The target was an Hpt domain-containing protein from Arthrobacter, or possibly one domain of it. Its binding site was a largely helical surface, with nonpolar side chains alongside charged ones.

Target sequence: MSIPSPMSSDGGVSRFLPAAPLGHAGLAADFGVQDLVLVDPAVLKDLEDQLDGRAVAQRFVSDYKDMWEQRFRRLAAAVAVQDWPTAMDAVISLKISSSMVGAQRLAWLAESLEKLIRREDYTTGNALLADIAEHGGQTIRELRFIYLEAAE

Starting minibinder, 81 residues: GKLFIEVAELVKEKMKERVKDPEFRAEVLKSDESLYLILERLLDEVLEEEGIPPSEVNVKRVVNYLFFLFTDRNKIKILKQ

Here is the predicted structure of the unmutated complex.
Amino acid sequence: MSIPSPMSSDGGVSRFLPAAPLGHAGLAADFGVQDLVLVDPAVLKDLEDQLDGRAVAQRFVSDYKDMWEQRFRRLAAAVAVQDWPTAMDAVISLKISSSMVGAQRLAWLAESLEKLIRREDYTTGNALLADIAEHGGQTIRELRFIYLEAAE
Amino acid sequence: GKLFIEVAELVKEKMKERVKDPEFRAEVLKSDESLYLILERLLDEVLEEEGIPPSEVNVKRVVNYLFFLFTDRNKIKILKQ
Repeated sequence: MSIPSPMSSDGGVSRFLPAAPLGHAGLAADFGVQDLVLVDPAVLKDLEDQLDGRAVAQRFVSDYKDMWEQRFRRLAAAVAVQDWPTAMDAVISLKISSSMVGAQRLAWLAESLEKLIRREDYTTGNALLADIAEHGGQTIRELRFIYLEAAE
Repeated sequence: GKLFIEVAELVKEKMKERVKDPEFRAEVLKSDESLYLILERLLDEVLEEEGIPPSEVNVKRVVNYLFFLFTDRNKIKILKQ
């Protein structure tokens, strides 16, 4: 028997959080996500080597940054209307693109949501959206600071 | 560097030929998960055809790179050629 819909009251991020202290921002903090770096610079160095140059890798990372909002909006919209097949596609896209640029925390969050959707735990899955949004913003700022702007 | 890009380009060319078959194209467009599995399959074919041991290429990174390039926008572009 699958869970027919999320336990939260809408398709957006639920205001209900686990009993964890507010100092651990959201559900992801309860699972120790702060121990994951936002961006792993070794992955970015590997990307440079694979793409035959820093300029090409910077363009790839810039494309990731520019696509982030669209990818997240696709995920959030699908969850809001409980379109789980579309949500699955969107979260896989987030996971893979985040992995390519070394966004370890986002990749972990996306993988966690992917697993929750596969096992039909939609309540916990809905709770992760706020964390993905928050850490996504932090990740994009980190990529801009340490990689795209550091090229100056 | 050069091997990674050369293998990726060969997979892209194989995809372009294979999507001329409407049934294959429908499978590619079915879902992003189906696209990912197809890219894994095409990479295996390319490595075998070229005699490149999988250990000489980071297979997962090649597939992830191709999947990233085949976003919704690029998927439409590659399938219309």

The binder's helix 4 laid Asn64, Tyr65, Phe67 and Phe68 across a target patch that included Leu51, Phe60, Ile96 and Met100. Helix 1 touched target Gln50 and Leu51, while acidic binder residues paired with target Arg74 and Arg118. All structures and binding outcomes here were computed, not measured. Each design was made from the best one so far, which I call the template.

## Design 1: Y65M

Y65M left the binder's predicted hold looser than the starting design's. Tyr65, on helix 4, had rested against target Leu51 and Phe60, and with methionine the binder could not be placed reliably. Methionine is hydrophobic too, so I suspect the ring's shape and rigidity mattered. Tyrosine stayed.

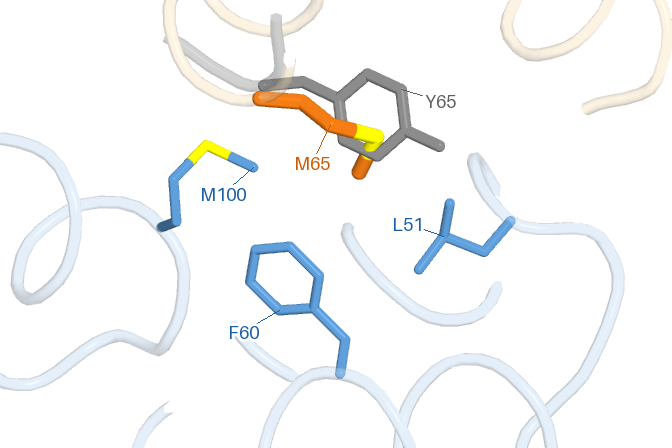
Y65M with target Leu51, Phe60 and Met100, showing the old side chain in gray, the new in orange and target residues in blue. The close-ups each come from a single predicted structure, whose polar contacts are dashed; the text follows the consensus of the predictions, so the two can differ.

## Design 2: F67T

The way I see it, F67T was a loss for predicted binding, and it was dropped. Binder Phe67 had covered target Ile92, Ser93 and Ile96, whereas the variant had no dependable pose. Small, polar threonine probably could not replace that nonpolar surface.

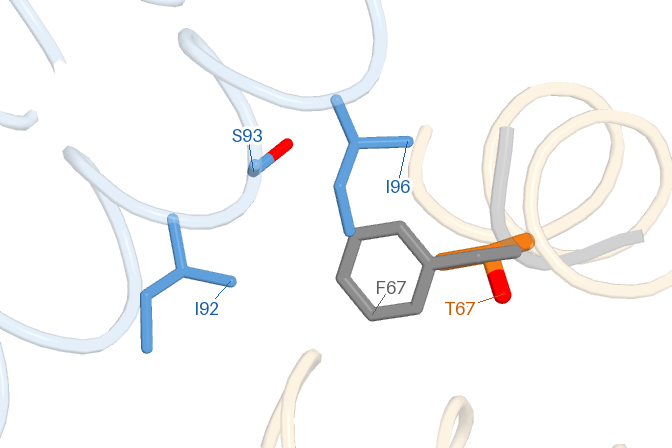
F67T with target Ile92, Ser93 and Ile96.

## Design 3: F68Y

Versus the template, F68Y was predicted to bind about equally well. The new ring still met target Phe60, Arg71 and Ser97, but no longer target Tyr64, and binder Ile5 lost target Leu51. The added hydroxyl brought no evident benefit, so the template stood.

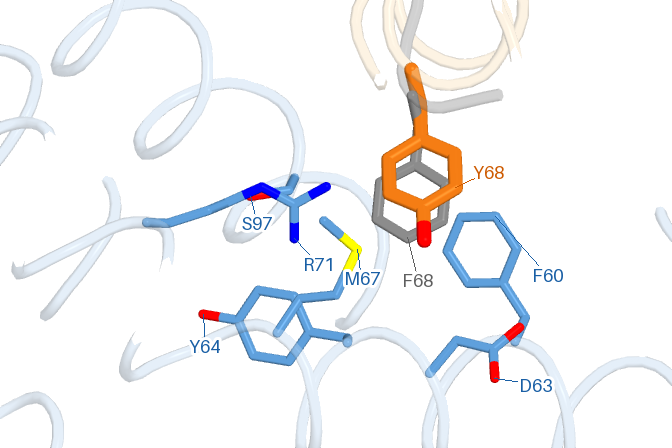
F68Y among target Phe60, Tyr64, Arg71 and Ser97.

## Design 4: D72T

D72T tightened the modelled hold and entered the template. On helix 5, Asp72 had formed a salt bridge with target Arg74; threonine instead touched target Met67 and hydrogen-bonded to target Arg71, plausibly a good use of its methyl and hydroxyl groups. Elsewhere, binder Thr71 also bonded to that arginine, Glu33 gained a backbone hydrogen bond to target Asp89, and Phe68 reached target Asp63, although Phe67 lost target Ile92.

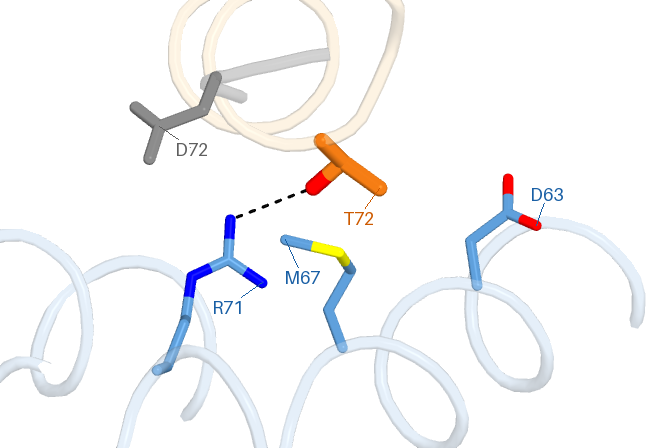
D72T near target Asp63, Met67 and Arg71, with the old binder laid onto the new pose.

## Design 5: Y65K

I read Y65K as a large loss for predicted binding, and it was not kept. The tyrosine's packing against target Leu51 and Phe60 gave way to an uncertain pose. Lysine removed the ring and offered a charge to nonpolar partners, likely a double penalty.

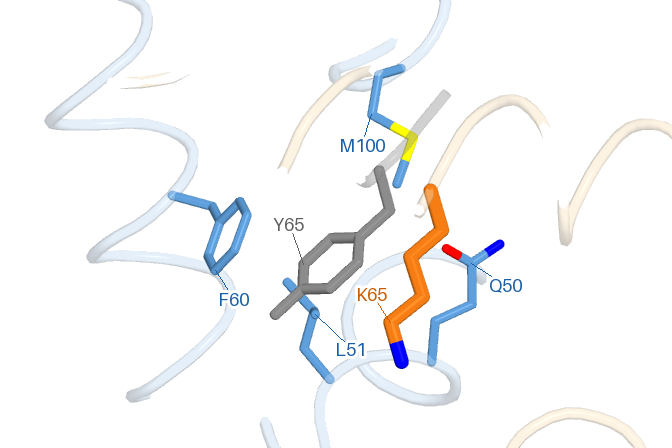
Y65K beside target Gln50, Leu51, Phe60 and Met100.

## Design 6: I5S, E6R and T72D

The I5S, E6R and T72D variant was expected to bind more weakly than the template, which stayed. On helix 1, Ser5 traded packing against target Leu51 for hydrogen bonds to target Asp52 and the backbone of target Gln50. Binder position 6 had no lasting contact either way. Asp72 only grazed target Met67 and Arg71, which threonine had engaged. Either loss could have been responsible.

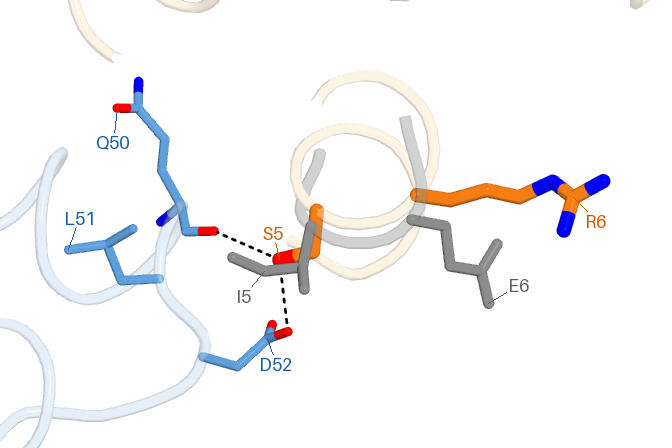
I5S and E6R with target Gln50, Leu51 and Asp52.

## Design 7: F67M

F67M loosened the computed hold, so phenylalanine remained. The ring had spanned target Ser93 and Ile96, while methionine reached only the isoleucine. As with threonine, a narrower side chain apparently covered this stretch less well.

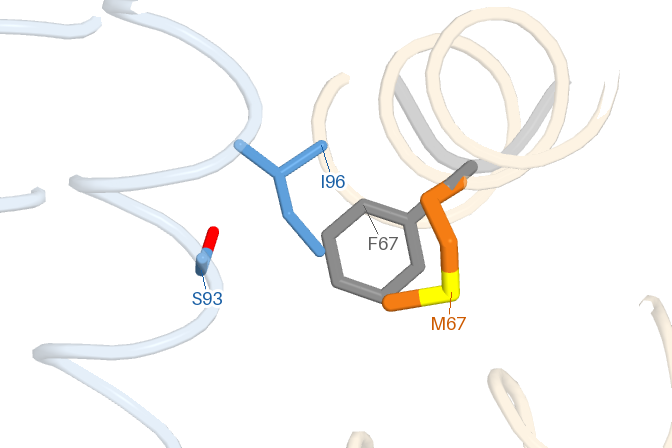
F67M next to target Ser93 and Ile96.

## Design 8: Y65M and F67I

To my eye, Y65M with F67I was a heavy loss for modelled binding. The rings facing target Leu51 and Phe60, and target Ser93 and Ile96, were both gone, and no trustworthy pose emerged. Y65M had already hurt alone, but isoleucine's share was not isolated. Neither was kept.

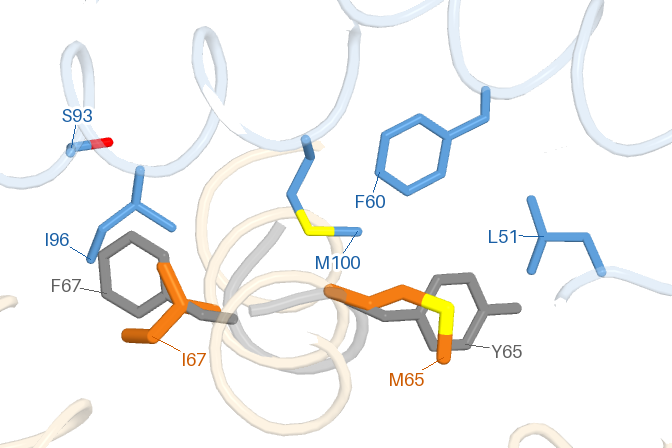
Y65M and F67I with target Leu51, Phe60, Ser93 and Ile96.

## Design 9: Y65I and F67L

Against the template, the Y65I and F67L variant was predicted to be a far weaker binder, and it was discarded. The same aromatic contacts were removed, and the binder's placement again became doubtful. Both replacements are strongly hydrophobic, which suggested that greasiness alone could not stand in for this pair of rings.

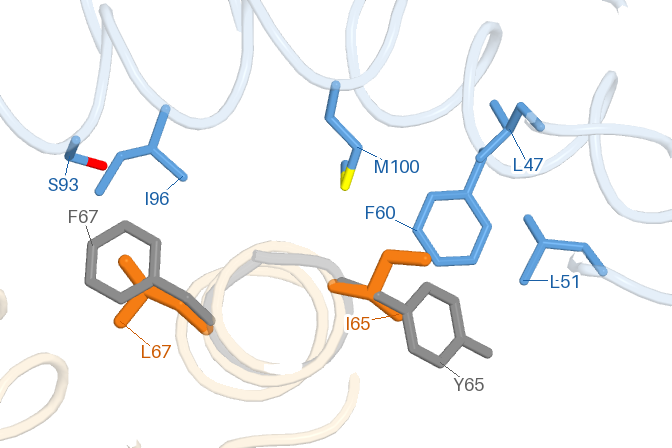
Y65I and F67L among target Leu47, Leu51, Phe60 and Ile96.

## Design 10: N74G

N74G left the predicted grip tighter and was carried forward. Neither residue at this helix 5 position made sustained contact with the target. Binder Thr72 picked up target Asp63, while binder Glu33 came near target Asp89, normally an unfavorable meeting of like charges. Glycine may have let the backbone adjust, but the contacts did not clearly explain the gain.

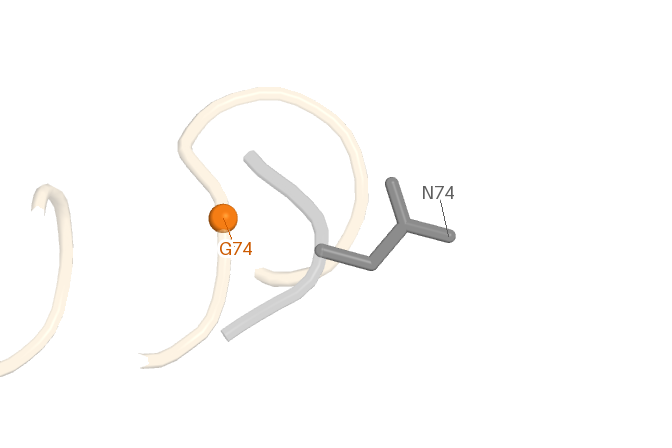
N74G, with no target residue close enough to draw.

## Design 11: Y36W and Y65Q

By my reading, Y36W with Y65Q was a major loss for predicted binding, so the template stood. Tyr36 on helix 3 had leaned on target Ile96, and Tyr65 on target Leu51 and Phe60; their replacements could not be located with confidence. Earlier designs cast suspicion on Y65Q, leaving tryptophan's own effect unknown.

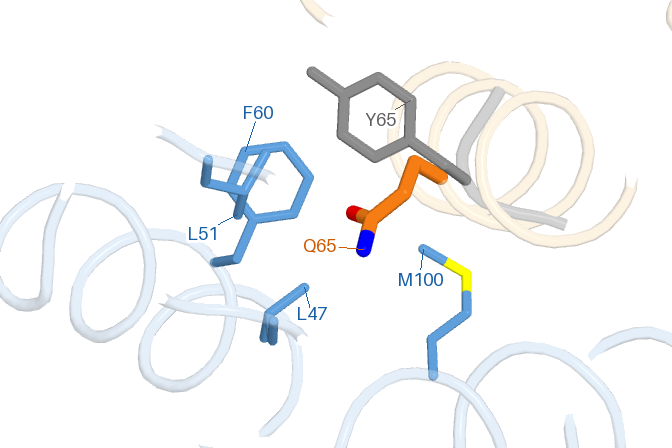
Y65Q with target Leu47, Leu51, Phe60 and Met100.

## Design 12: D32N and N64Y

The D32N and N64Y variant was modelled as the stronger binder and became the template. On helix 3, Asn32 gave up a salt bridge to target Arg74, but shed the like-charge pairing with target Asp89 and added a hydrogen bond to its backbone. On helix 4, Tyr64 kept asparagine's contacts with target Ile96 and Met100 and extended to target Ser99.

Binder Arg61 also reached target Met100, Phe67 regained target Ile92, and Glu33 lost both its hydrogen bond and its charge clash with target Asp89. Less repulsion and broader packing were both plausible causes, and neither edit was tested alone.

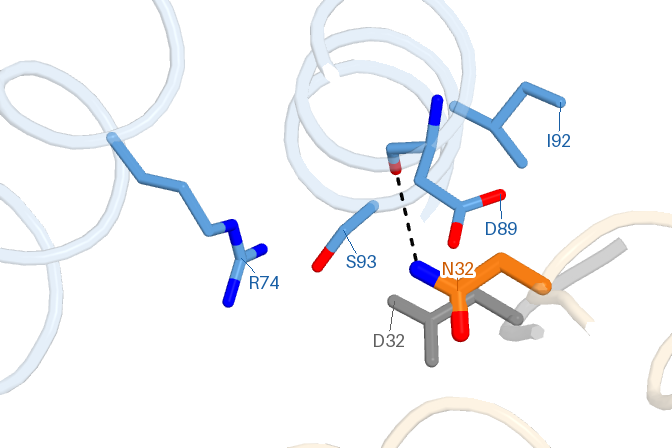
D32N among target Arg74, Asp89, Ile92 and Ser93.

## Design 13: F68M

F68M left the expected hold about as it was, and the template did not change. Methionine kept target Phe60 and Ser97 and exchanged target Asp63 and Tyr64 for Met100, whose backbone gained a hydrogen bond from binder Arg61. This position did not seem to need a ring.

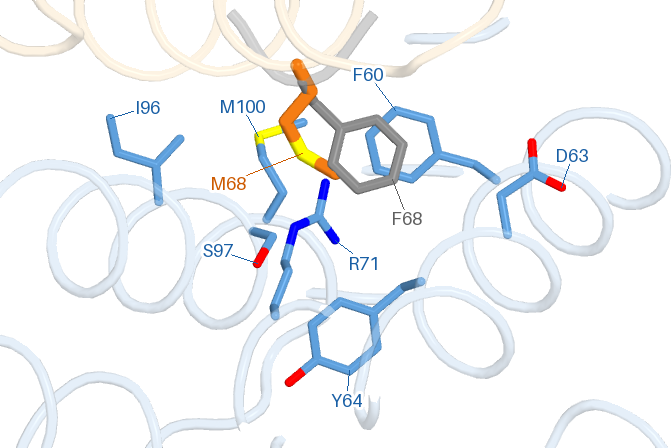
F68M with target Phe60, Asp63, Tyr64, Ser97 and Met100.

## Design 14: Y64K, F67A and L69I

I took Y64K, F67A and L69I together as a severe loss for computed binding, and none was retained. Binder Tyr64 and Phe67 had shared target Ile96 and covered its neighbors, whereas Leu69 had only brushed target Phe60. No convincing pose remained. Removing the rings was the likelier cause, though the edits were not separated.

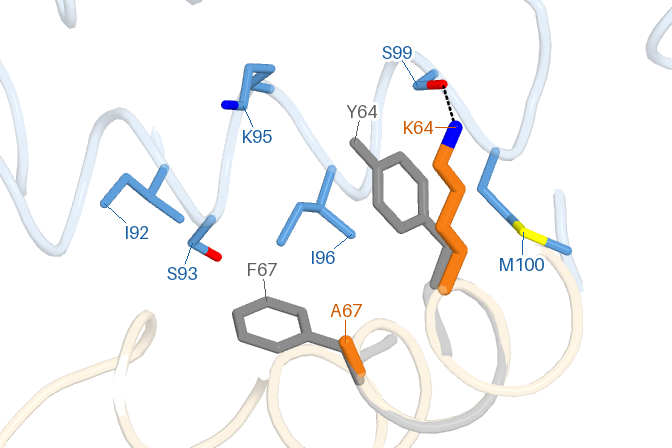
Y64K and F67A near target Ile92, Lys95, Ile96 and Met100.

## Design 15: Y65E

Versus the template, Y65E was predicted to bind far more weakly, so tyrosine stayed. Its ring had by now touched target Met100 as well as Leu51 and Phe60, and glutamate left the pose unresolved. Together with lysine, this suggested that the patch tolerated neither sign of charge.

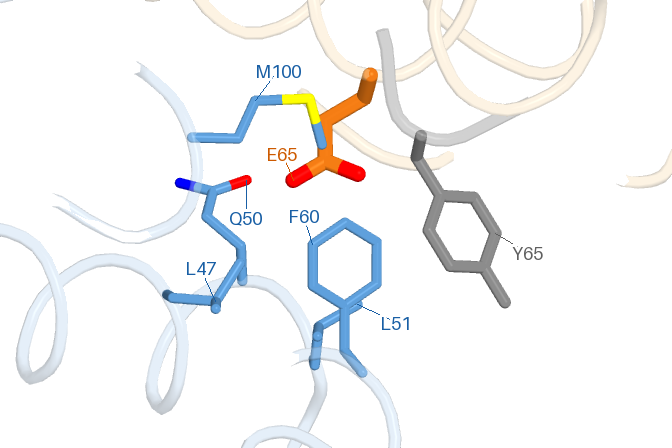
Y65E beside target Leu47, Leu51, Phe60 and Met100.

## Design 16: P53K, F68M and T71E

P53K, F68M and T71E together tightened the predicted hold and were all kept. Binder position 53, in a loop, had no steady target partner before or after, and Met68 repeated its earlier packing. In another loop, Thr71 had only skimmed target Arg71 and Ser93; the longer glutamate made a salt bridge to the first and a hydrogen bond to the second.

Binder Arg61 again bonded to the backbone of target Met100, while Tyr65 lost that methionine and Thr72 lost its bond to target Arg71. Since F68M alone had been neutral, T71E was my leading explanation, but it was never isolated.

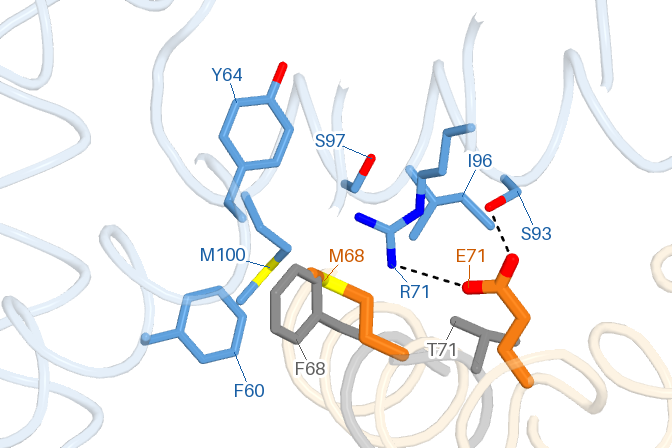
F68M and T71E with target Phe60, Arg71, Ser93, Ser97 and Met100.

## What the predictions favored

Design 16 was the best overall, carrying D32N, P53K, N64Y, F68M, T71E, D72T and N74G. It was predicted to bind far better than the start, through a confidently modelled interface.

Final sequence: GKLFIEVAELVKEKMKERVKDPEFRAEVLKSNESLYLILERLLDEVLEEEGIKPSEVNVKRVVYYLFMLFETRGKIKILKQ

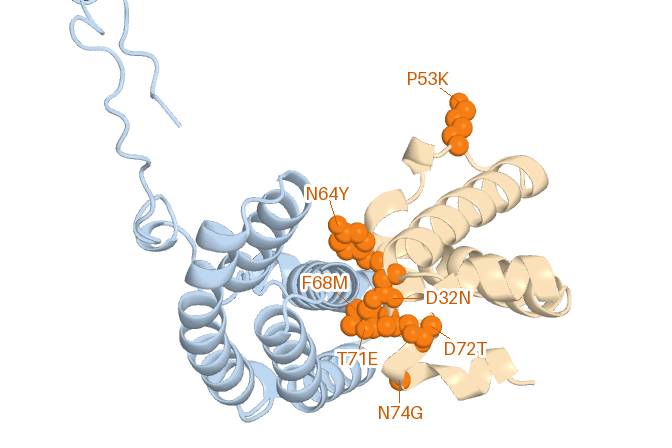
The final complex, with the target pale blue, the binder pale orange and side chains that differ from the start as orange spheres.

The predictions favored aromatic anchors on binder helix 4: Tyr65 against target Leu51 and Phe60, and Phe67 against target Ile92, Ser93 and Ile96. Binder position 68 was more forgiving, accepting phenylalanine, tyrosine or methionine. Around that core, they preferred threonine to aspartate at binder position 72 and, for unclear reasons, glycine at 74. With support only from combined edits, they also favored binder Tyr64 over target Ile96 and Met100, neutral Asn32 beside target Asp89, and acidic Glu71 facing target Arg71. The clearest things to avoid were nonaromatic replacements at binder positions 65 and 67, especially a charge at 65 or the loss of both rings at once.